The target is the DNA/RNA-binding protein Alba.

Target sequence: MTEATNAVLIGKKPIMNYVLACITNFHAGAKEVSIKARGRSISRAIDVAEVVRHRFLPDAKIKRISIGTDQFLPMDSDEGTQGGTNVSTIEITLTR

Starting minibinder sequence: EPADDGPPEERRRLRRVAYRTLRAFYRYVARNPEKFSPAEAEEAMALARRRMRQLRAGEISLVERLTDAFPEEVAAWRRRERQ

A model of the two together, with the target as the first chain:
């Protein structure tokens, strides 16, 4: 399976790190860049997308926004619990 | 140290693209002070200088292919996407 190498996964670094990653991918020839985040990083993903669009690449457009939920539930391991943990997710796809 | 997995020519091209991008990013922020708060501008320019130094030293040749997210988070995200 060929996966896109244009994904930027939002972590704990200052958001300008992820902004720069987006810009670098476009300049290297990418036609689309996806910004992915989960949980408390979702607001940071939106910040990254907006900084890229409004401050650096005004011709970039939001092609798609997808939201979802991940679950962490070990099935039958000794470390498992009866309940799972739901974590919200977002994927923002930018195009030029 | 994670060197590029691609052909040497492609690694050199991507490094040149990364360096030119960092320089352009720095100059854009410096030339457009009205578009950024002072804190944003300082952070962006400091980041660009640091990354250019790291790139010249060979420390971040993979920056344009991967994020700097925690490896654990990246692995978890990749597993869920593949299923």
């Amino acid at each position: 399976m060929t996966e896109a190498t244009n994904a930027v996964l939002i972590g704990k670094k200052p958001i300008m790190n992820y902004v720069l990653a987006c810009i670098t991918n476009f300049h290297a020839g990418a036609k689309e860049v996806s910004i992915k985040a989960r949980g408390r990083s979702i607001s940071r993903a939106i910040d990254v997308a907006e900084v890229v669009r409004h401050r650096f690449l005004p011709d970039a457009k939001i092609k798609r926004i997808s939201i979802g939920t991940d679950q962490f539930l070990p099935m039958d391991s000794d470390e498992g619990t009866q309940g799972g943990t739901n974590v919200s997710t977002i994927e923002i796809t930018l195009t030029r | 140290e994670p060197a590029d997995d691609g052909p040497p020519e492609e690694r050199r091209r991507l490094r040149r693209v990364a360096y030119r991008t960092l320089r352009a990013f720095y100059r854009y922020v410096a030339r457009n002070p009205e578009k950024f708060s002072p804190a944003e501008a300082e952070e962006a320019m400091a980041l660009a200088r640091r990354r250019m130094r790291q790139l010249r030293a060979g420390e971040i040749s993979l920056v344009e292919r991967l994020t700097d997210a925690f490896p654990e988070e990246v692995a978890a995200w990749r597993r869920r996407e593949r299923q």

All structures and binding effects described here are computed, not measured.

## Trial 1: E40 and R51

The edits E40->D and R51->M both lie in the binder's helix 2. E40 forms a salt bridge with target R55, while R51 hydrogen-bonds to target N17 near the like charge of target K13. Together, the edits worsen predicted binding. The variant cannot be placed reliably on the target, so the cause is uncertain, though aspartate may be too short for the salt bridge. The starting design remains the parent sequence.

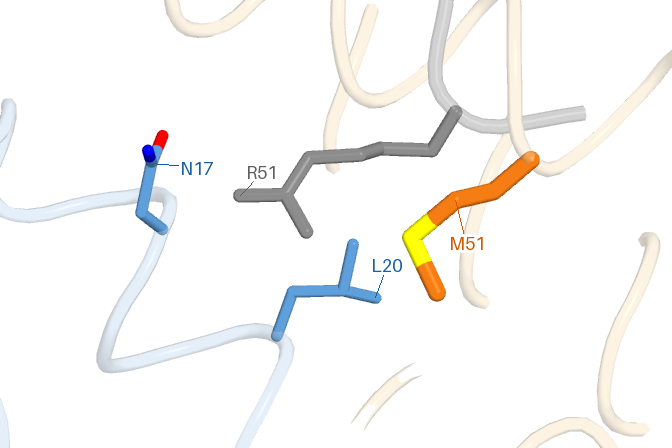
R51->M beside target N17 and L20, with the old side chain gray, the new one orange and target residues blue. In every panel, a dashed line is a polar contact in that particular model; the text counts only contacts that most of the models share.

## Trial 2: E40 and R80

E40->V replaces the partner of target R55, and R80->P replaces a helix 4 residue resting on target F72. This variant shows a loss in computed affinity and is set aside. Its position on the target is unclear, but either edit could be responsible: valine cannot form a salt bridge, and proline tends to break a helix.

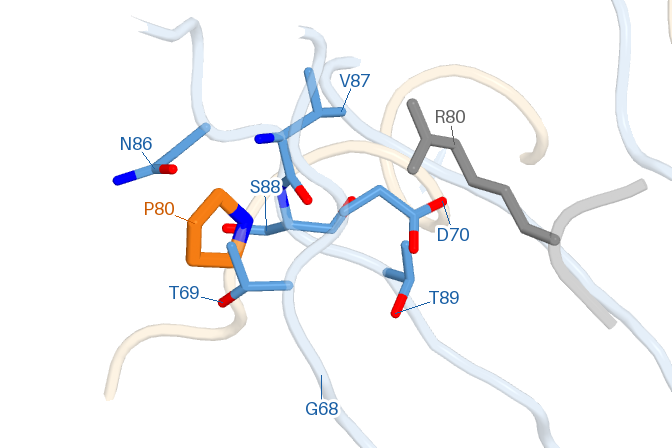
R80->P, overlaid on the parent sequence's pose, near target G68 to D70 and N86 to T89.

## Trial 3: F25 and R51

F25->V shrinks a helix 1 side chain lying against target L20, I23 and F56, while R51->N shortens the partner of target N17. In the prediction, the mutant looks like a step backward and is dropped. No dependable binding mode emerges. Valine probably covers the hydrophobic patch poorly, although the two edits cannot be separated.

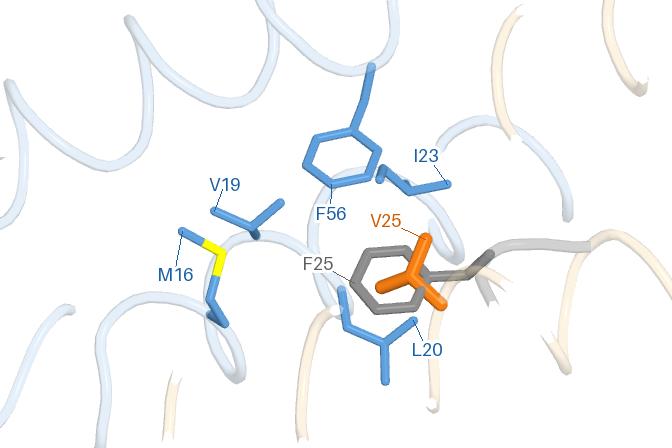
F25->V among target M16, V19, L20, I23 and F56.

## Trial 4: F36

The single edit F36->D alters a loop residue that contacts target R55 and F56. If the binder undergoes this edit, its complex is expected to form less readily, so F36 stays. The new contacts are uncertain, but a small, charged carboxylate is probably a poor substitute for a ring against target F56, even with an arginine nearby.

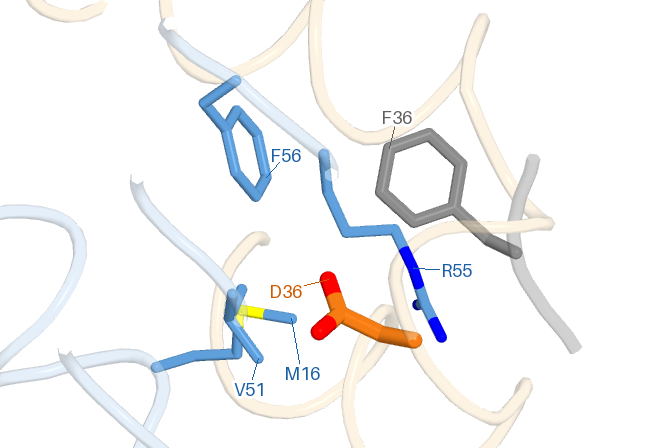
F36->D, overlaid on the parent sequence's pose, with target M16, V51, R55 and F56.

## Trial 5: F70

F70->P changes a residue in the loop before helix 4, where the ring leans on target K12. Here the edit raises predicted binding and enters the parent sequence. P70 makes no lasting contact with the target, so contacts do not explain the gain. Proline may instead stiffen the loop in a useful shape.

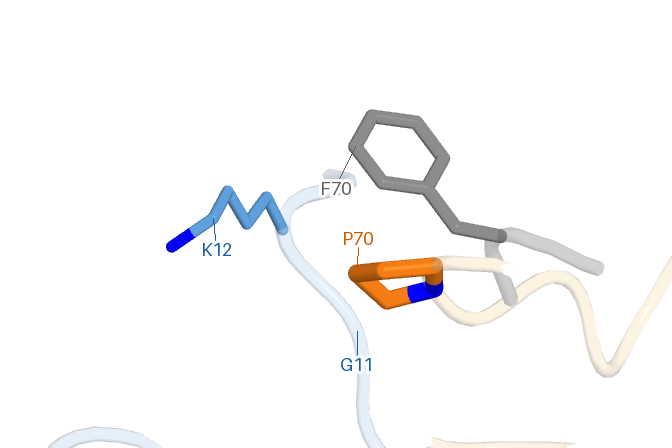
F70->P beside target G11 and K12.

## Trial 6: F36 and E81

F36->Y adds a hydroxyl to a ring now touching target M16, R55 and F56, and E81->G removes a helix 4 side chain that pairs with target K36. With these edits, the binder is predicted to bind far less avidly, and neither is kept. The modelled placement is unreliable. The hydroxyl may fit badly in a nonpolar site, while glycine forfeits a salt bridge and may loosen the helix.

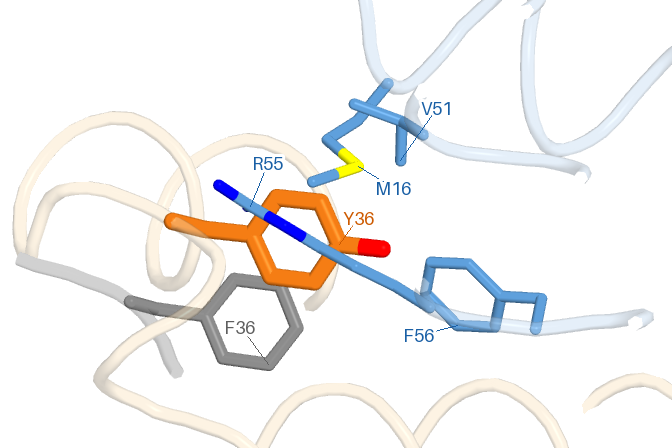
F36->Y, overlaid on the parent sequence's pose, with target M16, V51, R55 and F56.

## Trial 7: R65 and L66

R65->V and L66->Y are neighbors in helix 3. R65 has no consistent target contact, and L66 only grazes target A21 and T24. The predicted consequence is that binding improves greatly, and both edits are carried forward.

V65 just brushes target A21, whereas Y66 lies against target T24, N25 and A28 and makes a backbone hydrogen bond to N25. Elsewhere, binder K35 loses a backbone hydrogen bond to target R55. The aromatic ring's broader coverage is a plausible source of the gain, but neither edit is tested alone.

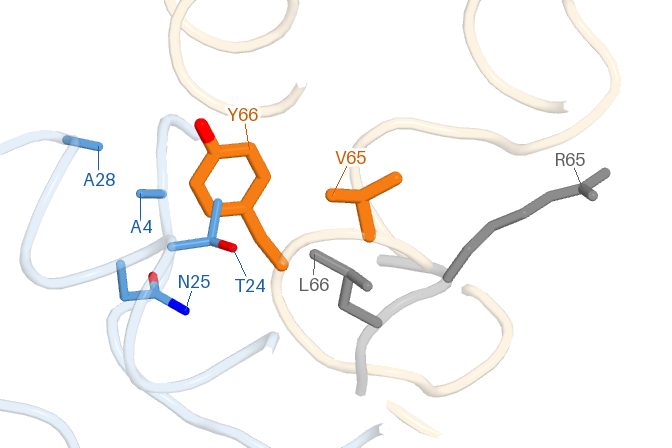
L66->Y and R65->V, with the old binder overlaid on the new pose, near target A4, T24, N25 and A28.

## Trial 8: R13 and L14

R13->A and L14->F lie in helix 1, where R13 hydrogen-bonds to the backbone of target A28 and L14 lightly touches the same residue. The variant shows a large loss in predicted affinity and is discarded.

F14 now presses on target A28, but A13 is out of contact. Binder Y66 loses its contact with target A28 and its bond to target N25, and binder T67 loses a backbone bond to target L9, although binder D68 gains a hydrogen bond to target Y18. The missing arginine, crowding by the new ring, or both may unsettle this region.

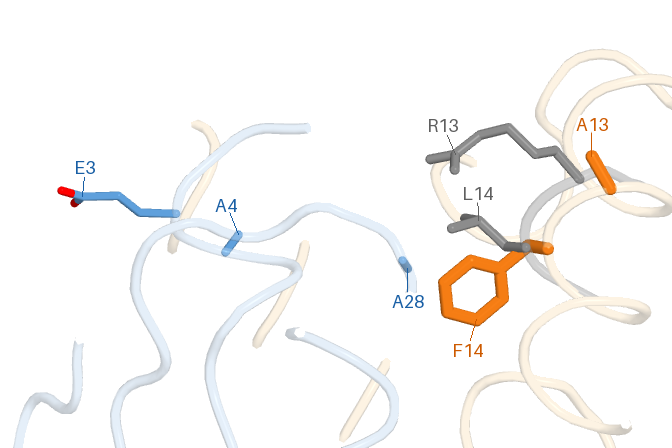
L14->F and R13->A near target E3, A4 and A28.

## Trial 9: Y28

Y28->F removes the hydroxyl from a helix 1 residue that hydrogen-bonds to the backbone of target R55 and touches target F56. In the prediction, the mutant looks like a wash, and Y28 stays. F28 rests against both target residues, suggesting that ring packing can make up for the hydrogen bond.

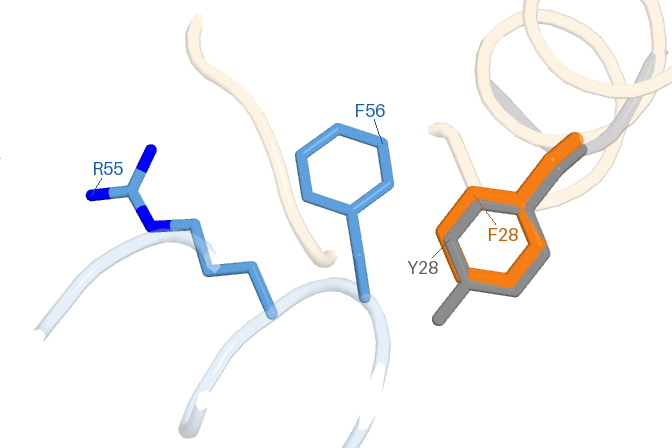
Y28->F beside target R55 and F56.

## Trial 10: R13 and Y66

R13->E reverses the charge of the residue bonded to target A28, and Y66->F trims the side chain on target T24, N25 and A28. If the binder takes both edits, the complex is expected to form far less readily, so the parent sequence stands.

F66 keeps the tyrosine's contacts, while E13 no longer engages the target and binder E81 comes near the like charge of target E91. Glutamate cannot donate a hydrogen bond to a backbone carbonyl. Together with trial 8, this points to R13 as important, without isolating it.

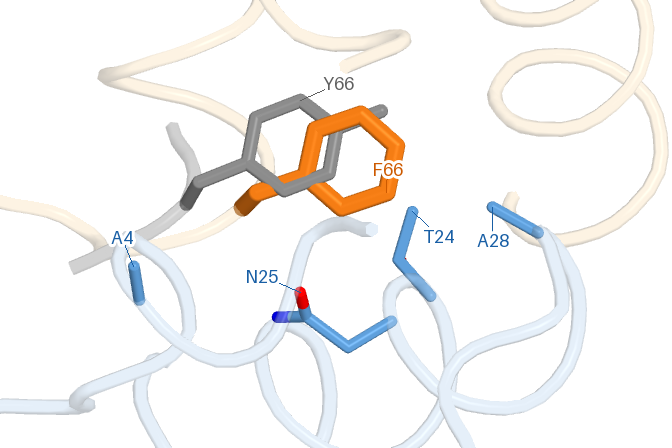
Y66->F with target A4, T24, N25 and A28.

## Trial 11: V17 and E73

V17->S changes a helix 1 residue seated on target H27 and A28, and E73->I changes a helix 4 residue that scarcely reaches target L9. Here the pair sharply lowers predicted binding and is rejected. S17 hydrogen-bonds to the backbone of target H27, and I73 settles against target L9. These contacts may not repay the loss of valine's nonpolar fit, though the isoleucine could also contribute to the decline.

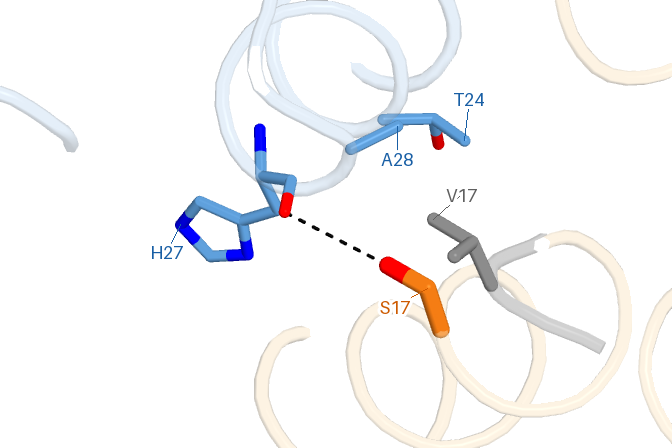
V17->S beside target T24, H27 and A28.

## Trial 12: L22

L22->A shortens a helix 1 side chain in contact with target L20. With this edit, the modelled binder may well bind more avidly, and A22 joins the parent sequence. Alanine hardly reaches target L20, but binder R51 now lies against it, giving up its bond to target N17 and moving away from target K13. The smaller residue probably makes room for the arginine to escape charge repulsion.

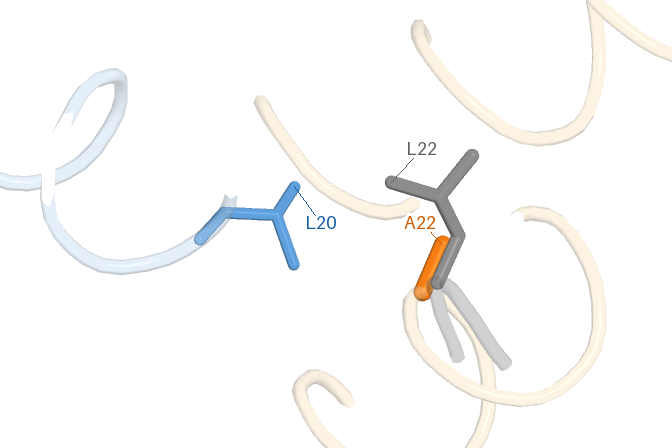
L22->A beside target L20.

## Trial 13: F25 and M45

F25->I replaces the ring spanning target M16, L20, I23 and F56, while M45->L changes a helix 2 residue with no regular target contact. As a consequence, predicted binding worsens, and neither edit is retained. I25 reaches only target I23 and F56, L45 remains out of contact, and binder F36 shifts from target M16 to R55. As in trial 3, a smaller branched residue seems to underfill the patch.

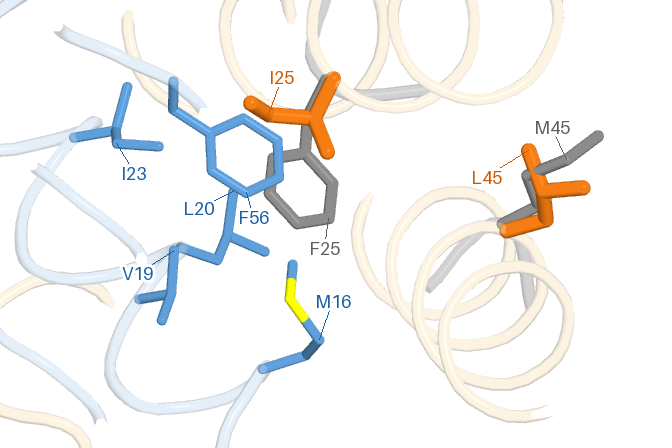
F25->I and M45->L, with target M16, V19, L20, I23 and F56.

## Trial 14: F25 and K35

F25->Y adds a hydroxyl to the ring on that same patch, and K35->L changes a loop residue that skims target R55. The variant shows essentially no change in computed affinity, so the parent sequence is kept.

Y25 contacts target V19, L20, I23 and F56 and hydrogen-bonds to the backbone of target M16, while L35 stays peripheral. Binder F36 gains contact with target R55, but binder L47, R51 and E64 lose their interactions with target M16, L20 and K13, respectively. Gains and losses appear to cancel.

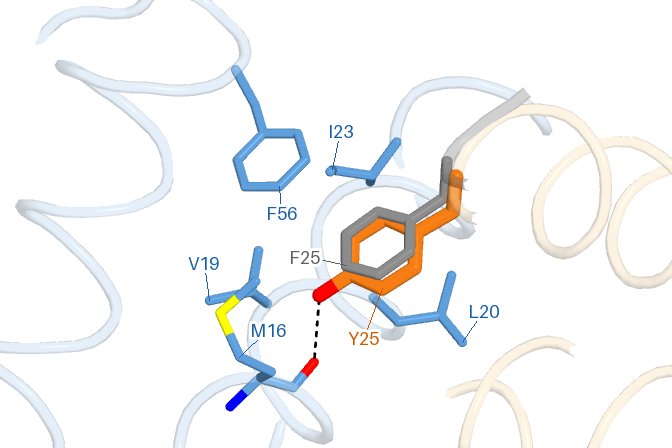
F25->Y among target M16, V19, L20, I23 and F56.

## Trial 15: Y28

Y28->H puts a smaller ring where tyrosine touches target R55 and F56 and bonds to the R55 backbone. The mutant looks about even in predicted binding and is not adopted. H28 preserves the hydrogen bond and the F56 contact, and binder F36 picks up target R55. As in trial 9, the position seems tolerant of different aromatic rings.

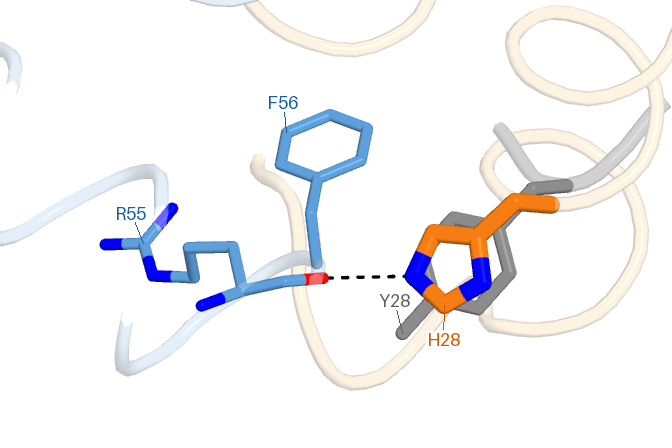
Y28->H beside target R55 and F56.

## Trial 16: A44 and D68

A44->P changes a helix 2 residue touching target M16. D68->G removes a loop side chain that forms a salt bridge with target K13 and contacts target N17 and Y18. If the binder undergoes both edits, its complex is predicted to form more readily, and both are kept.

P44 still touches target M16, and G68 retains only a backbone hydrogen bond to target K13. Binder F25 and F36 leave target M16, and F36 gains target R55. These contacts do not account for the improvement. Proline may steady the early part of helix 2, or glycine may ease the loop's turn.

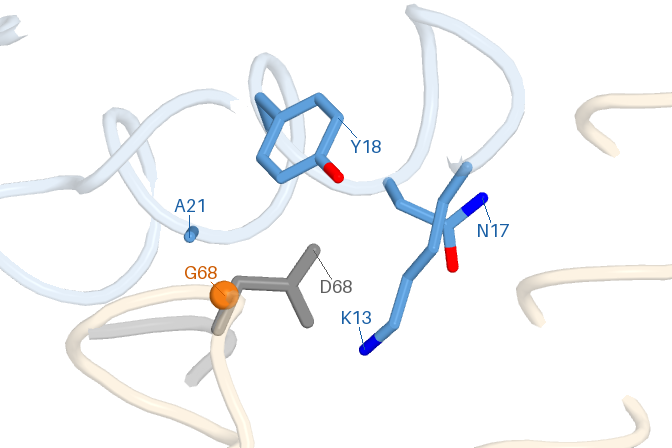
D68->G near target K13, N17, Y18 and A21.

## What the predictions favor

The best design carries L22->A, A44->P, R65->V, L66->Y, D68->G and F70->P. Its interface is modelled with confidence, and its predicted binding is far better than that of the starting design.

Final sequence: EPADDGPPEERRRLRRVAYRTARAFYRYVARNPEKFSPAEAEEPMALARRRMRQLRAGEISLVEVYTGAPPEEVAAWRRRERQ

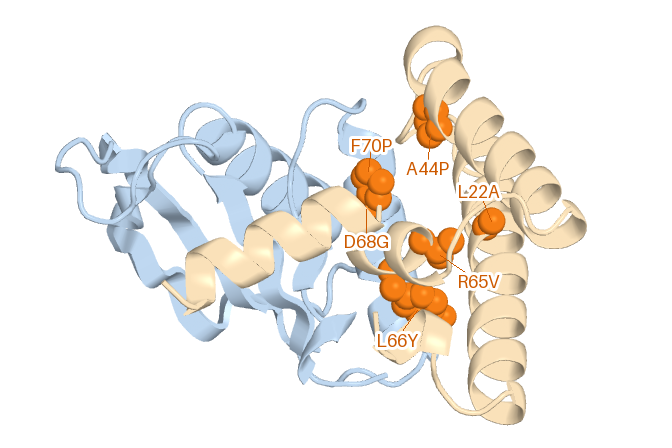
The final complex, with the target pale blue, the binder pale orange and side chains that differ from the start as orange spheres.

The predictions favor aromatic coverage of Alba's helical surface. Binder position 25 suits phenylalanine or tyrosine over target L20, I23 and F56. Beside target R55 and F56, binder position 36 does best with phenylalanine, while position 28 accepts tyrosine, phenylalanine or histidine. Tyrosine at binder position 66, introduced with V65, extends the coverage to target T24, N25 and A28.

Paired edits also support keeping binder R13 as a hydrogen bond donor to target A28, a nonpolar V17 against target H27, and glutamates at positions 40 and 81 opposite target R55 and K36. More contact is not always preferred: the predictions favor alanine at binder position 22, proline at 70, and P44 together with G68, probably for reasons of space and backbone shape.

The changes to avoid, most of them seen only in pairs, are smaller branched residues at binder position 25, charge or added polarity at 36, serine at 17, loss of the arginine at 13 or 51, loss of the glutamate at 40, and helix-breaking residues at 80 and 81.